# Nanobody variants against a bacterial addiction module antidote protein

The target, an addiction module antidote protein: MGNYRELVTEKMKDPGEAAEYLRRSLDEYFRDGNTEAFLMALRTVAEARGGITKLSKHTELNRQTLYRTLSKKGNPKINTLRSILHSLGFRLSIESASDPRRSGHFEETAAHGERSGIDAIQ

The starting nanobody, numbered sequentially along the chain: QVQLVESGGGLVQAGGSLRLSCAASGFTLRGFDTAWFRRAPGKEREFVAAILWVGGYTFYTDSVKGRFTISRDHAKNTVSLQMNSLRPEDTAVYYCATDNFSLNIEYWGQGTRVTVSA

The predicted pose of the binder on its target:
């Protein structure tokens, strides 16, 4: 019997699923400040979408730095976070914190075709 | 002592519903992803549903989407699987499993039997 992590990894190869996972993880981070959980989500998506090796090439960060940055004790600078997300085919956008129900709205939008970053890497 | 205990299985007619529960004792589900697997007679164990610790993100195998809902209750230290519109092909032993990816820890329950009659 395989590790269920393989099933999660396979689902995360789909750009829409990965985007939704990261979005939910970021929403939770903004609620509770749990940096570790968000970095684990990034690592999960990175491993599914080409692994640390591909990320190392695209970000020009060595593998050791990437493992440390995406570890539970990591605290990436904004430029590093930007590089990692861009390499994975995603970008950040800003939304008002006063509209938490937009989280569900983003889920529907991402599921139905919000594709700007995804189209760039297809 | 670390345990996962499934409950809520039984015999039900097609179209009916069951709610499975997975209770953790000796550890907290906080920090663990939780999944349900099932094994039908003569078949390999297959993935059914999961809920990730991070973000509460849920996954379902295609054959159960829209019919099954996984949820968790951190206060009760449980994960549940609501199974609606049951079909005979849902007949299986259902297993709860947890995984803490950071610590390479994986726990499995002993299973609860679900039988769906035509």
């Amino acid at each position: 019997m395989g590790n269920y992590r393989e099933l999660v990894t396979e689902k995360m190869k789909d750009p829409g699923e990965a985007a939704e996972y990261l979005r939910r993880s970021l929403d939770e981070y903004f609620r509770d400040g749990n940096t570790e959980a968000f970095l684990m989500a990034l690592r999960t998506v990175a491993e599914a979408r080409g692994g640390i090796t591909k990320l190392s090439k695209h970000t020009e960060l060595n593998r050791q730095t990437l493992y440390r940055t995406l570890s539970k004790k990591g605290n990436p600078k904004i430029n590093t976070l930007r590089s990692i997300l861009h390499s994975l085919g995603f970008r950040l956008s800003i939304e008002s914190a006063s509209d938490p129900r937009r989280s569900g709205h983003f889920e529907e939008t991402a599921a139905h075709g919000e594709r700007s970053g995804i189209d760039a890497i297809q | 002592q670390v345990q996962l205990v499934e409950s809520g299985g039984g015999l039900v007619q097609a179209g009916g519903s069951l709610r499975l529960s997975c209770a953790a004792s000796g550890f907290t589900l906080r920090g663990f992803d939780t999944a349900w697997f099932r094994r039908a007679p003569g078949k390999e164990r297959e993935f059914v549903a999961a809920i990730l610790w991070v973000g509460g993100y849920t996954f379902y195998t295609d054959s159960v989407k829209g019919r099954f809902t996984i949820s968790r209750d951190h206060a009760k230290n449980t994960v549940s699987l609501q199974m609606n519109s049951l079909r005979p092909e849902d007949t299986a032993v259902y297993y709860c499993a947890t995984d803490n990816f950071s610590l390479n820890i994986e726990y499995w329950g002993q299973g609860t039997r679900v039988t769906v009659s035509a």

All structures and outcomes here come from computation, and none has been measured in an experiment.

## D33Y, Y57Q and D99W

Placed in the starting sequence, D33Y, Y57Q and D99W seem unfavorable to predicted binding. Originally, binder Asp33 hydrogen-bonds to target Tyr4 and pairs with target Arg5, while binder Tyr57 lies against target Met12, Glu20, Tyr21 and Arg24. The mutant cannot be placed reliably, so we cannot see what becomes of these contacts.

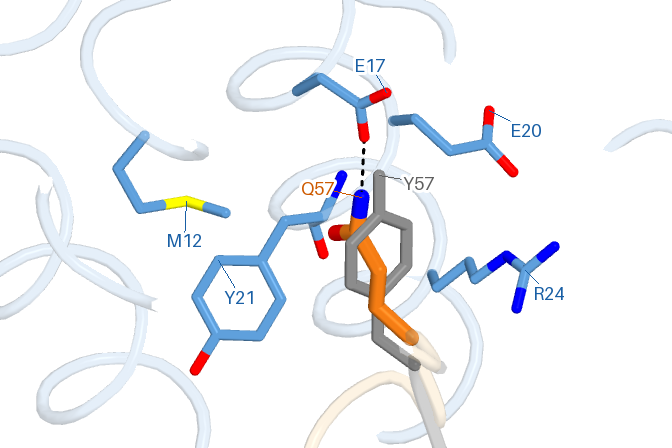
Y57Q, with the old side chain gray, the new one orange, and target Met12, Glu17, Glu20, Tyr21 and Arg24 blue. Throughout, dashed lines are the polar contacts of just the one model drawn; the text counts only contacts that most of the models share.

## G55A

The predicted effect of G55A on affinity is beneficial. In CDR2, Gly55 only grazes target Arg24 and Glu28, whereas alanine rests against that arginine and makes a backbone hydrogen bond to it. Binder Trp53 and Val54 also reach target Met40, suggesting that the loop settles better in this background. The mutant becomes the parent sequence.

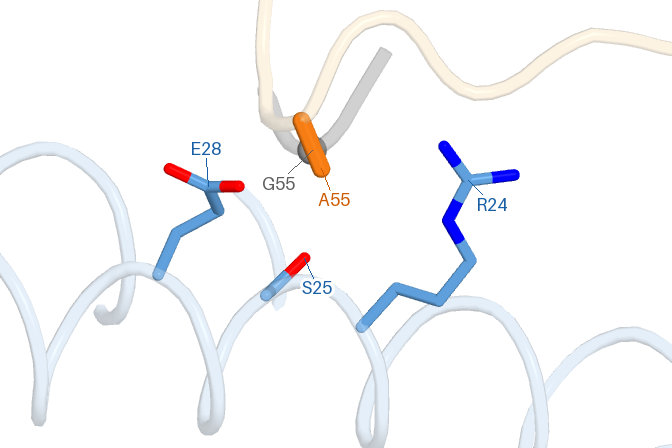
G55A beside target Arg24, Ser25 and Glu28.

## L52T, F101H, S102R and N104Y

The mutant with L52T, F101H, S102R and N104Y is a predicted regression from the parent sequence. In CDR3, His101 still touches target Arg5 but lacks the phenylalanine's backbone hydrogen bond there and its contact with target Arg43. Binder Arg102 reaches target Met40 and Lys72, perhaps an awkward place for added positive charge, though no replacement can be blamed alone.

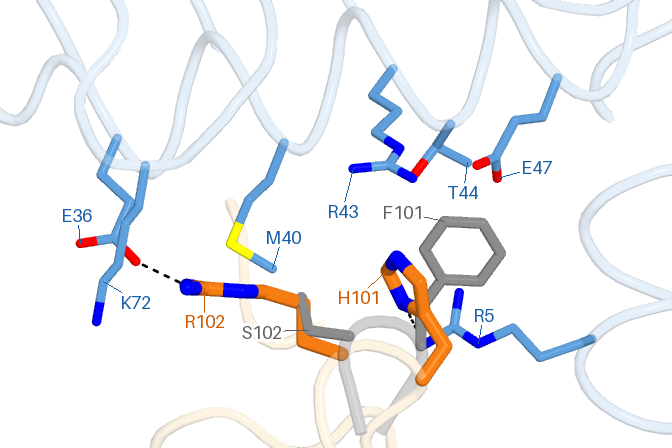
F101H and S102R with target Arg5, Met40, Arg43 and Lys72.

## L52M, W53S, V54Q and N104D

Against the parent sequence, L52M, W53S, V54Q and N104D are predicted to lose heavily on binding. Binder Leu52, Trp53 and Val54 together cover target Tyr21, Ser25, Ala37 and Met40. Serine and glutamine plausibly suit this largely nonpolar patch poorly, but there is no trustworthy pose to confirm it.

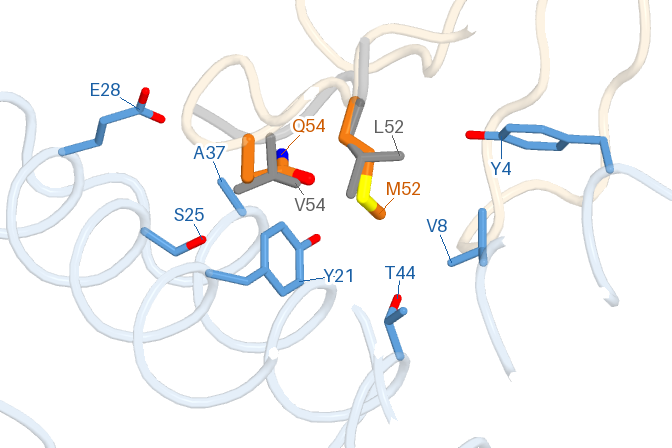
V54Q and L52M near target Val8, Tyr21, Ser25 and Ala37.

## T58P, D99M and S102E

Given T58P, D99M and S102E, the mutant is expected to surpass the parent sequence in binding. Binder Met99 keeps the aspartate's contact with target Tyr4 and adds target Met1. Binder Glu102 forms a salt bridge with target Arg43, where serine had no lasting partner, while binder Pro58 merely brushes the surface. The added packing and charge pairing may both help, and all three replacements carry forward.

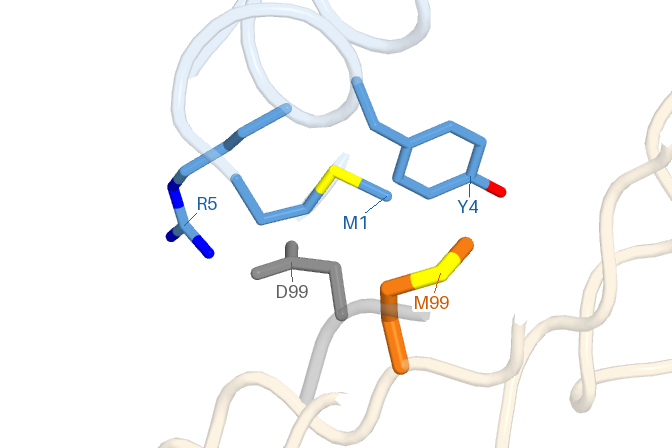
D99M beside target Met1, Tyr4 and Arg5.

## L52M, G56Y, P58D and F101Y

In the parent sequence, L52M, G56Y, P58D and F101Y appear unfavorable to modelled binding. Binder Met52 adds target Val8, and binder Tyr56 and Asp58 both engage target Arg24. However, the pose moves, and binder residue 101 leaves target Met1, Tyr4 and Arg5 for Met40. The new contacts apparently do not repay the rearrangement.

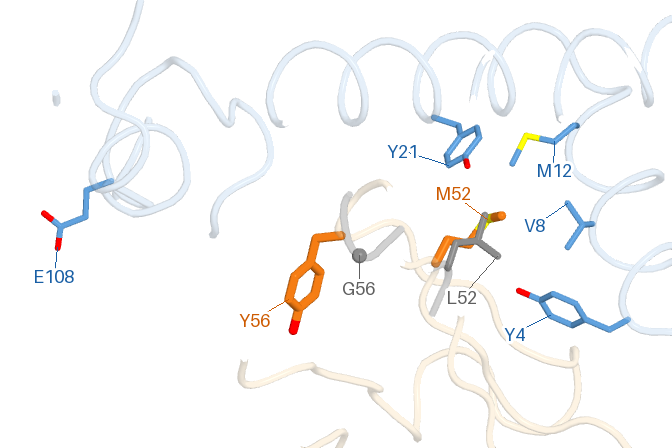
L52M and G56Y with target Tyr4, Val8, Met12 and Tyr21.

## W53R, Y57F, M99F and F101K

The computed effect of W53R, Y57F, M99F and F101K on affinity is beneficial. Binder Arg53 and Phe99 keep their predecessors' partners, and binder Phe57 keeps most of its packing but gives up target Glu17. Binder Lys101 gains a salt bridge to target Glu47, despite lying near the like charge of target Arg5. That bridge may contribute, but it is not tested alone. All four enter the parent sequence.

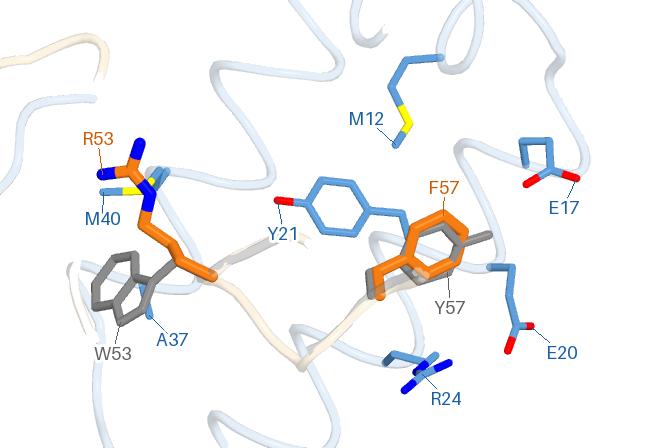
Y57F and W53R with target Met12, Glu17, Tyr21, Arg24 and Met40.

## G56A, F59V, F99I and I105V

Combining G56A, F59V, F99I and I105V marks a predicted step back from the parent sequence. Binder Val59 loses target Val8, and binder Ile99 loses target Met1, as though the smaller side chains cannot span what the rings covered. The nanobody also shifts, and its Lys101 parts from target Glu47.

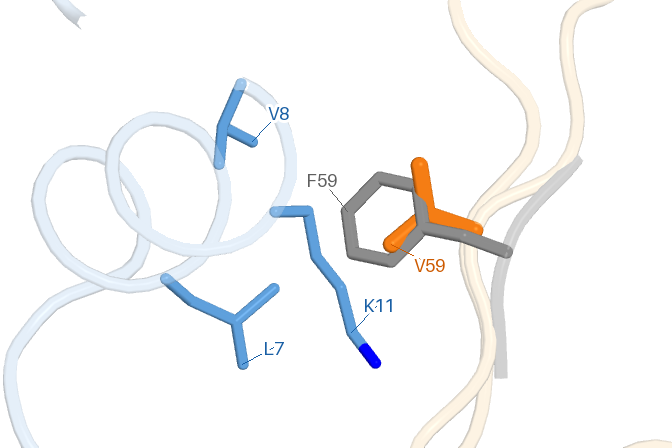
F59V beside target Leu7, Val8 and Lys11.

## L52Y, G56L and F99D

Against the parent sequence, L52Y, G56L and F99D lose by a wide margin on predicted binding. Binder Tyr52 adds target Val8, and binder Asp99 trades target Met1 for a salt bridge with target Arg5. In the altered pose, binder Asp33 loses its hydrogen bond to target Tyr4 and binder Phe57 leaves target Met12, which may outweigh those gains.

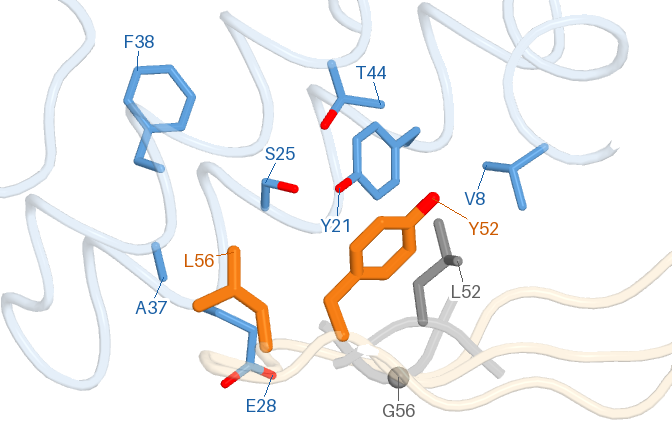
L52Y and G56L near target Val8, Tyr21, Ser25 and Glu28.

## F99D

Given F99D alone, the mutant is expected to fall short of the parent sequence in binding. The aspartate touches target Met1, hydrogen-bonds to target Tyr4 and pairs with target Arg5, but the pose changes. The ring's nonpolar packing is probably worth more than these polar contacts, which require stripping water from a charge.

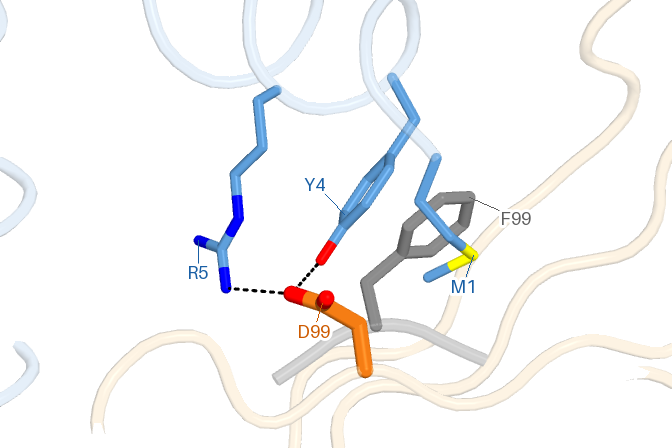
F99D with target Met1, Tyr4 and Arg5.

## F57Y, K101Y and N104G

Together, F57Y, K101Y and N104G seem inconsequential for predicted binding. Binder Tyr57 gains hydrogen bonds to target Glu17, while binder Tyr101 lies against target Tyr4 and Arg5, losing both the lysine's salt bridge and its charge repulsion. Gains and losses may cancel, and the parent sequence stays.

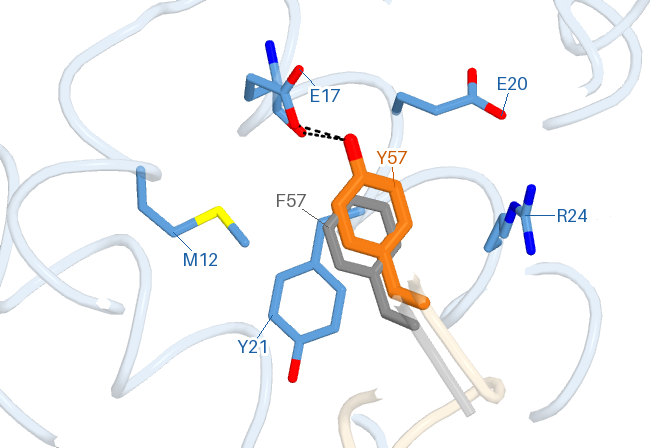
F57Y among target Met12, Glu17, Glu20, Tyr21 and Arg24.

## D33F

The predicted effect of D33F on affinity is strongly detrimental. In CDR1, Asp33 both touches and hydrogen-bonds to target Tyr4. Phenylalanine contacts target Tyr4 and Val8 but cannot make that bond. Since this replacement stands alone, it argues for a small polar partner here.

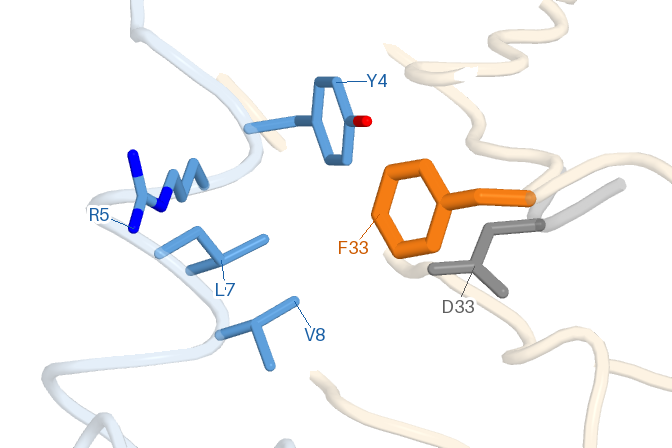
D33F beside target Tyr4, Arg5, Leu7 and Val8.

## D33W, P58D, N100F and K101D

The mutant with D33W, P58D, N100F and K101D is a large computed regression from the parent sequence. Binder Trp33 lacks the hydrogen bond to target Tyr4, and reversing the charge at binder position 101 removes the bridge to target Glu47. The nanobody repositions, with its Phe100 meeting target Glu36 and Met40 as its Val54 leaves target Ala37 and Met40.

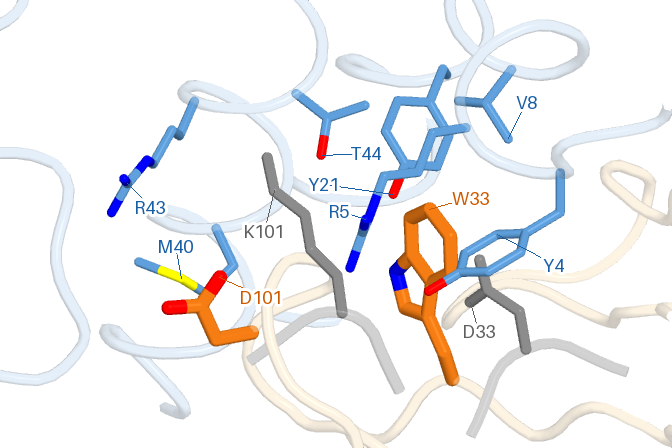
D33W and K101D with target Tyr4, Arg5, Val8 and Met40.

## F57I, P58E, F99L and I105M

Against the parent sequence, F57I, P58E, F99L and I105M are predicted to lose badly on binding. Binder Ile57 holds target Tyr21 and Arg24 but no longer reaches Met12 or Glu20, whereas binder Leu99 keeps both of the ring's partners. Reduced coverage at position 57 is a plausible cause, though it is not isolated.

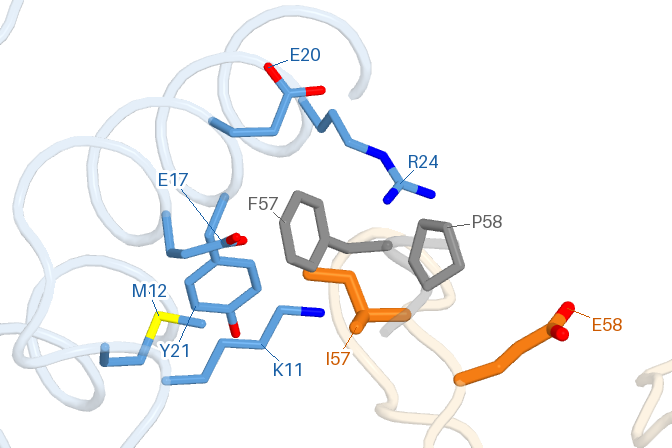
F57I and P58E near target Met12, Glu20, Tyr21 and Arg24.

## A55G

Given A55G, the mutant is expected to roughly equal the parent sequence in binding. Glycine gives up packing against target Arg24 but makes backbone hydrogen bonds to both it and target Glu28. Alanine's earlier advantage therefore seems to depend on the surrounding sequence. Binder Ala55 is retained.

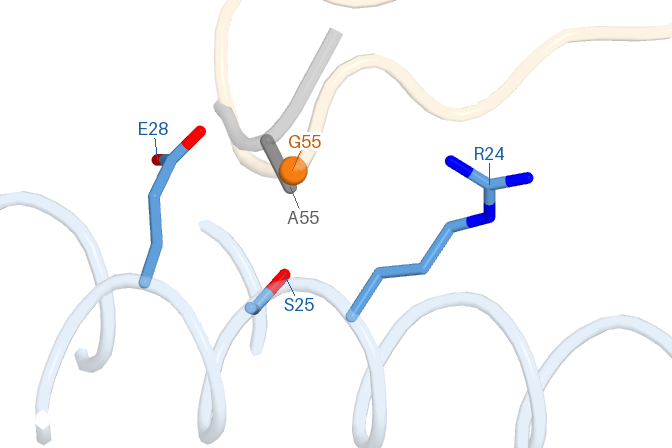
A55G beside target Arg24, Ser25 and Glu28.

## D33W, A55S, G56V and F57N

Placed in the parent sequence, D33W, A55S, G56V and F57N seem highly unfavorable to predicted binding. No dependable pose emerges, so the new contacts are unknown. Removing both binder Asp33 and the ring at binder position 57 fits the earlier losses at those sites.

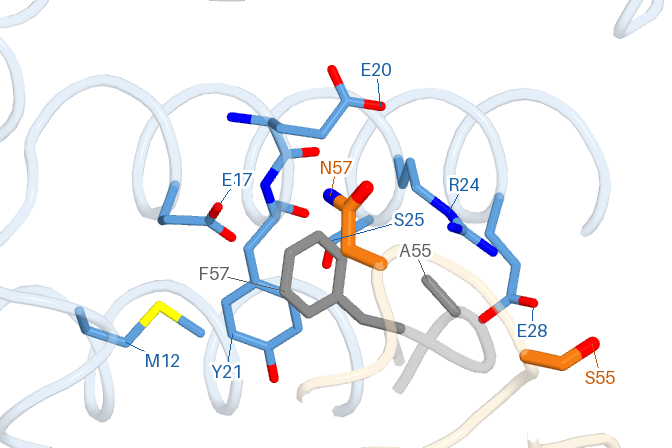
F57N and A55S laid onto the parent sequence's pose, with target Met12, Tyr21, Arg24 and Glu28.

## What this target wants from a binder

The best design carries W53R, G55A, Y57F, T58P, D99F, F101K and S102E. Its interface is confidently modelled, and it is predicted to bind far better than the start.

Its sequence: QVQLVESGGGLVQAGGSLRLSCAASGFTLRGFDTAWFRRAPGKEREFVAAILRVAGFPFYTDSVKGRFTISRDHAKNTVSLQMNSLRPEDTAVYYCATFNKELNIEYWGQGTRVTVSA

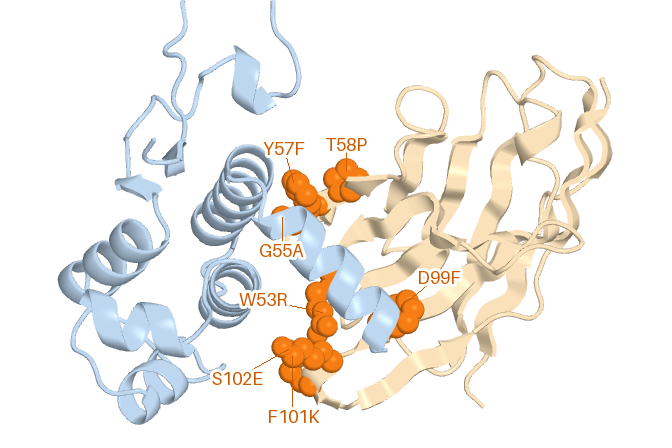
The final complex, with the target pale blue, the binder pale orange and side chains that differ from the start as orange spheres.

Around target Met1 and Tyr4, the predictions favor a hydrogen-bonding aspartate at binder position 33 and a nonpolar side chain such as phenylalanine at 99. Single replacements support both preferences.

The remaining advice rests mostly on combined replacements. In CDR2, the predictions favor aromatic rings at 57, over target Met12, Glu20, Tyr21 and Arg24, and at 59, against target Val8 and Lys11. They also favor nonpolar binder Leu52 and Val54 beside target Tyr21, with alanine or glycine at 55. In CDR3, Glu102 complements target Arg43, and binder Lys101 pairs with target Glu47, although a mutant with tyrosine there does about as well.

The changes to avoid in the binder are bulky rings at 33, aspartate at 99 and, less certainly, smaller side chains at 57 or 59 and polar ones at 52 or 54. An added salt bridge is not enough by itself, and every mutant whose modelled pose shifts ranks below its parent sequence.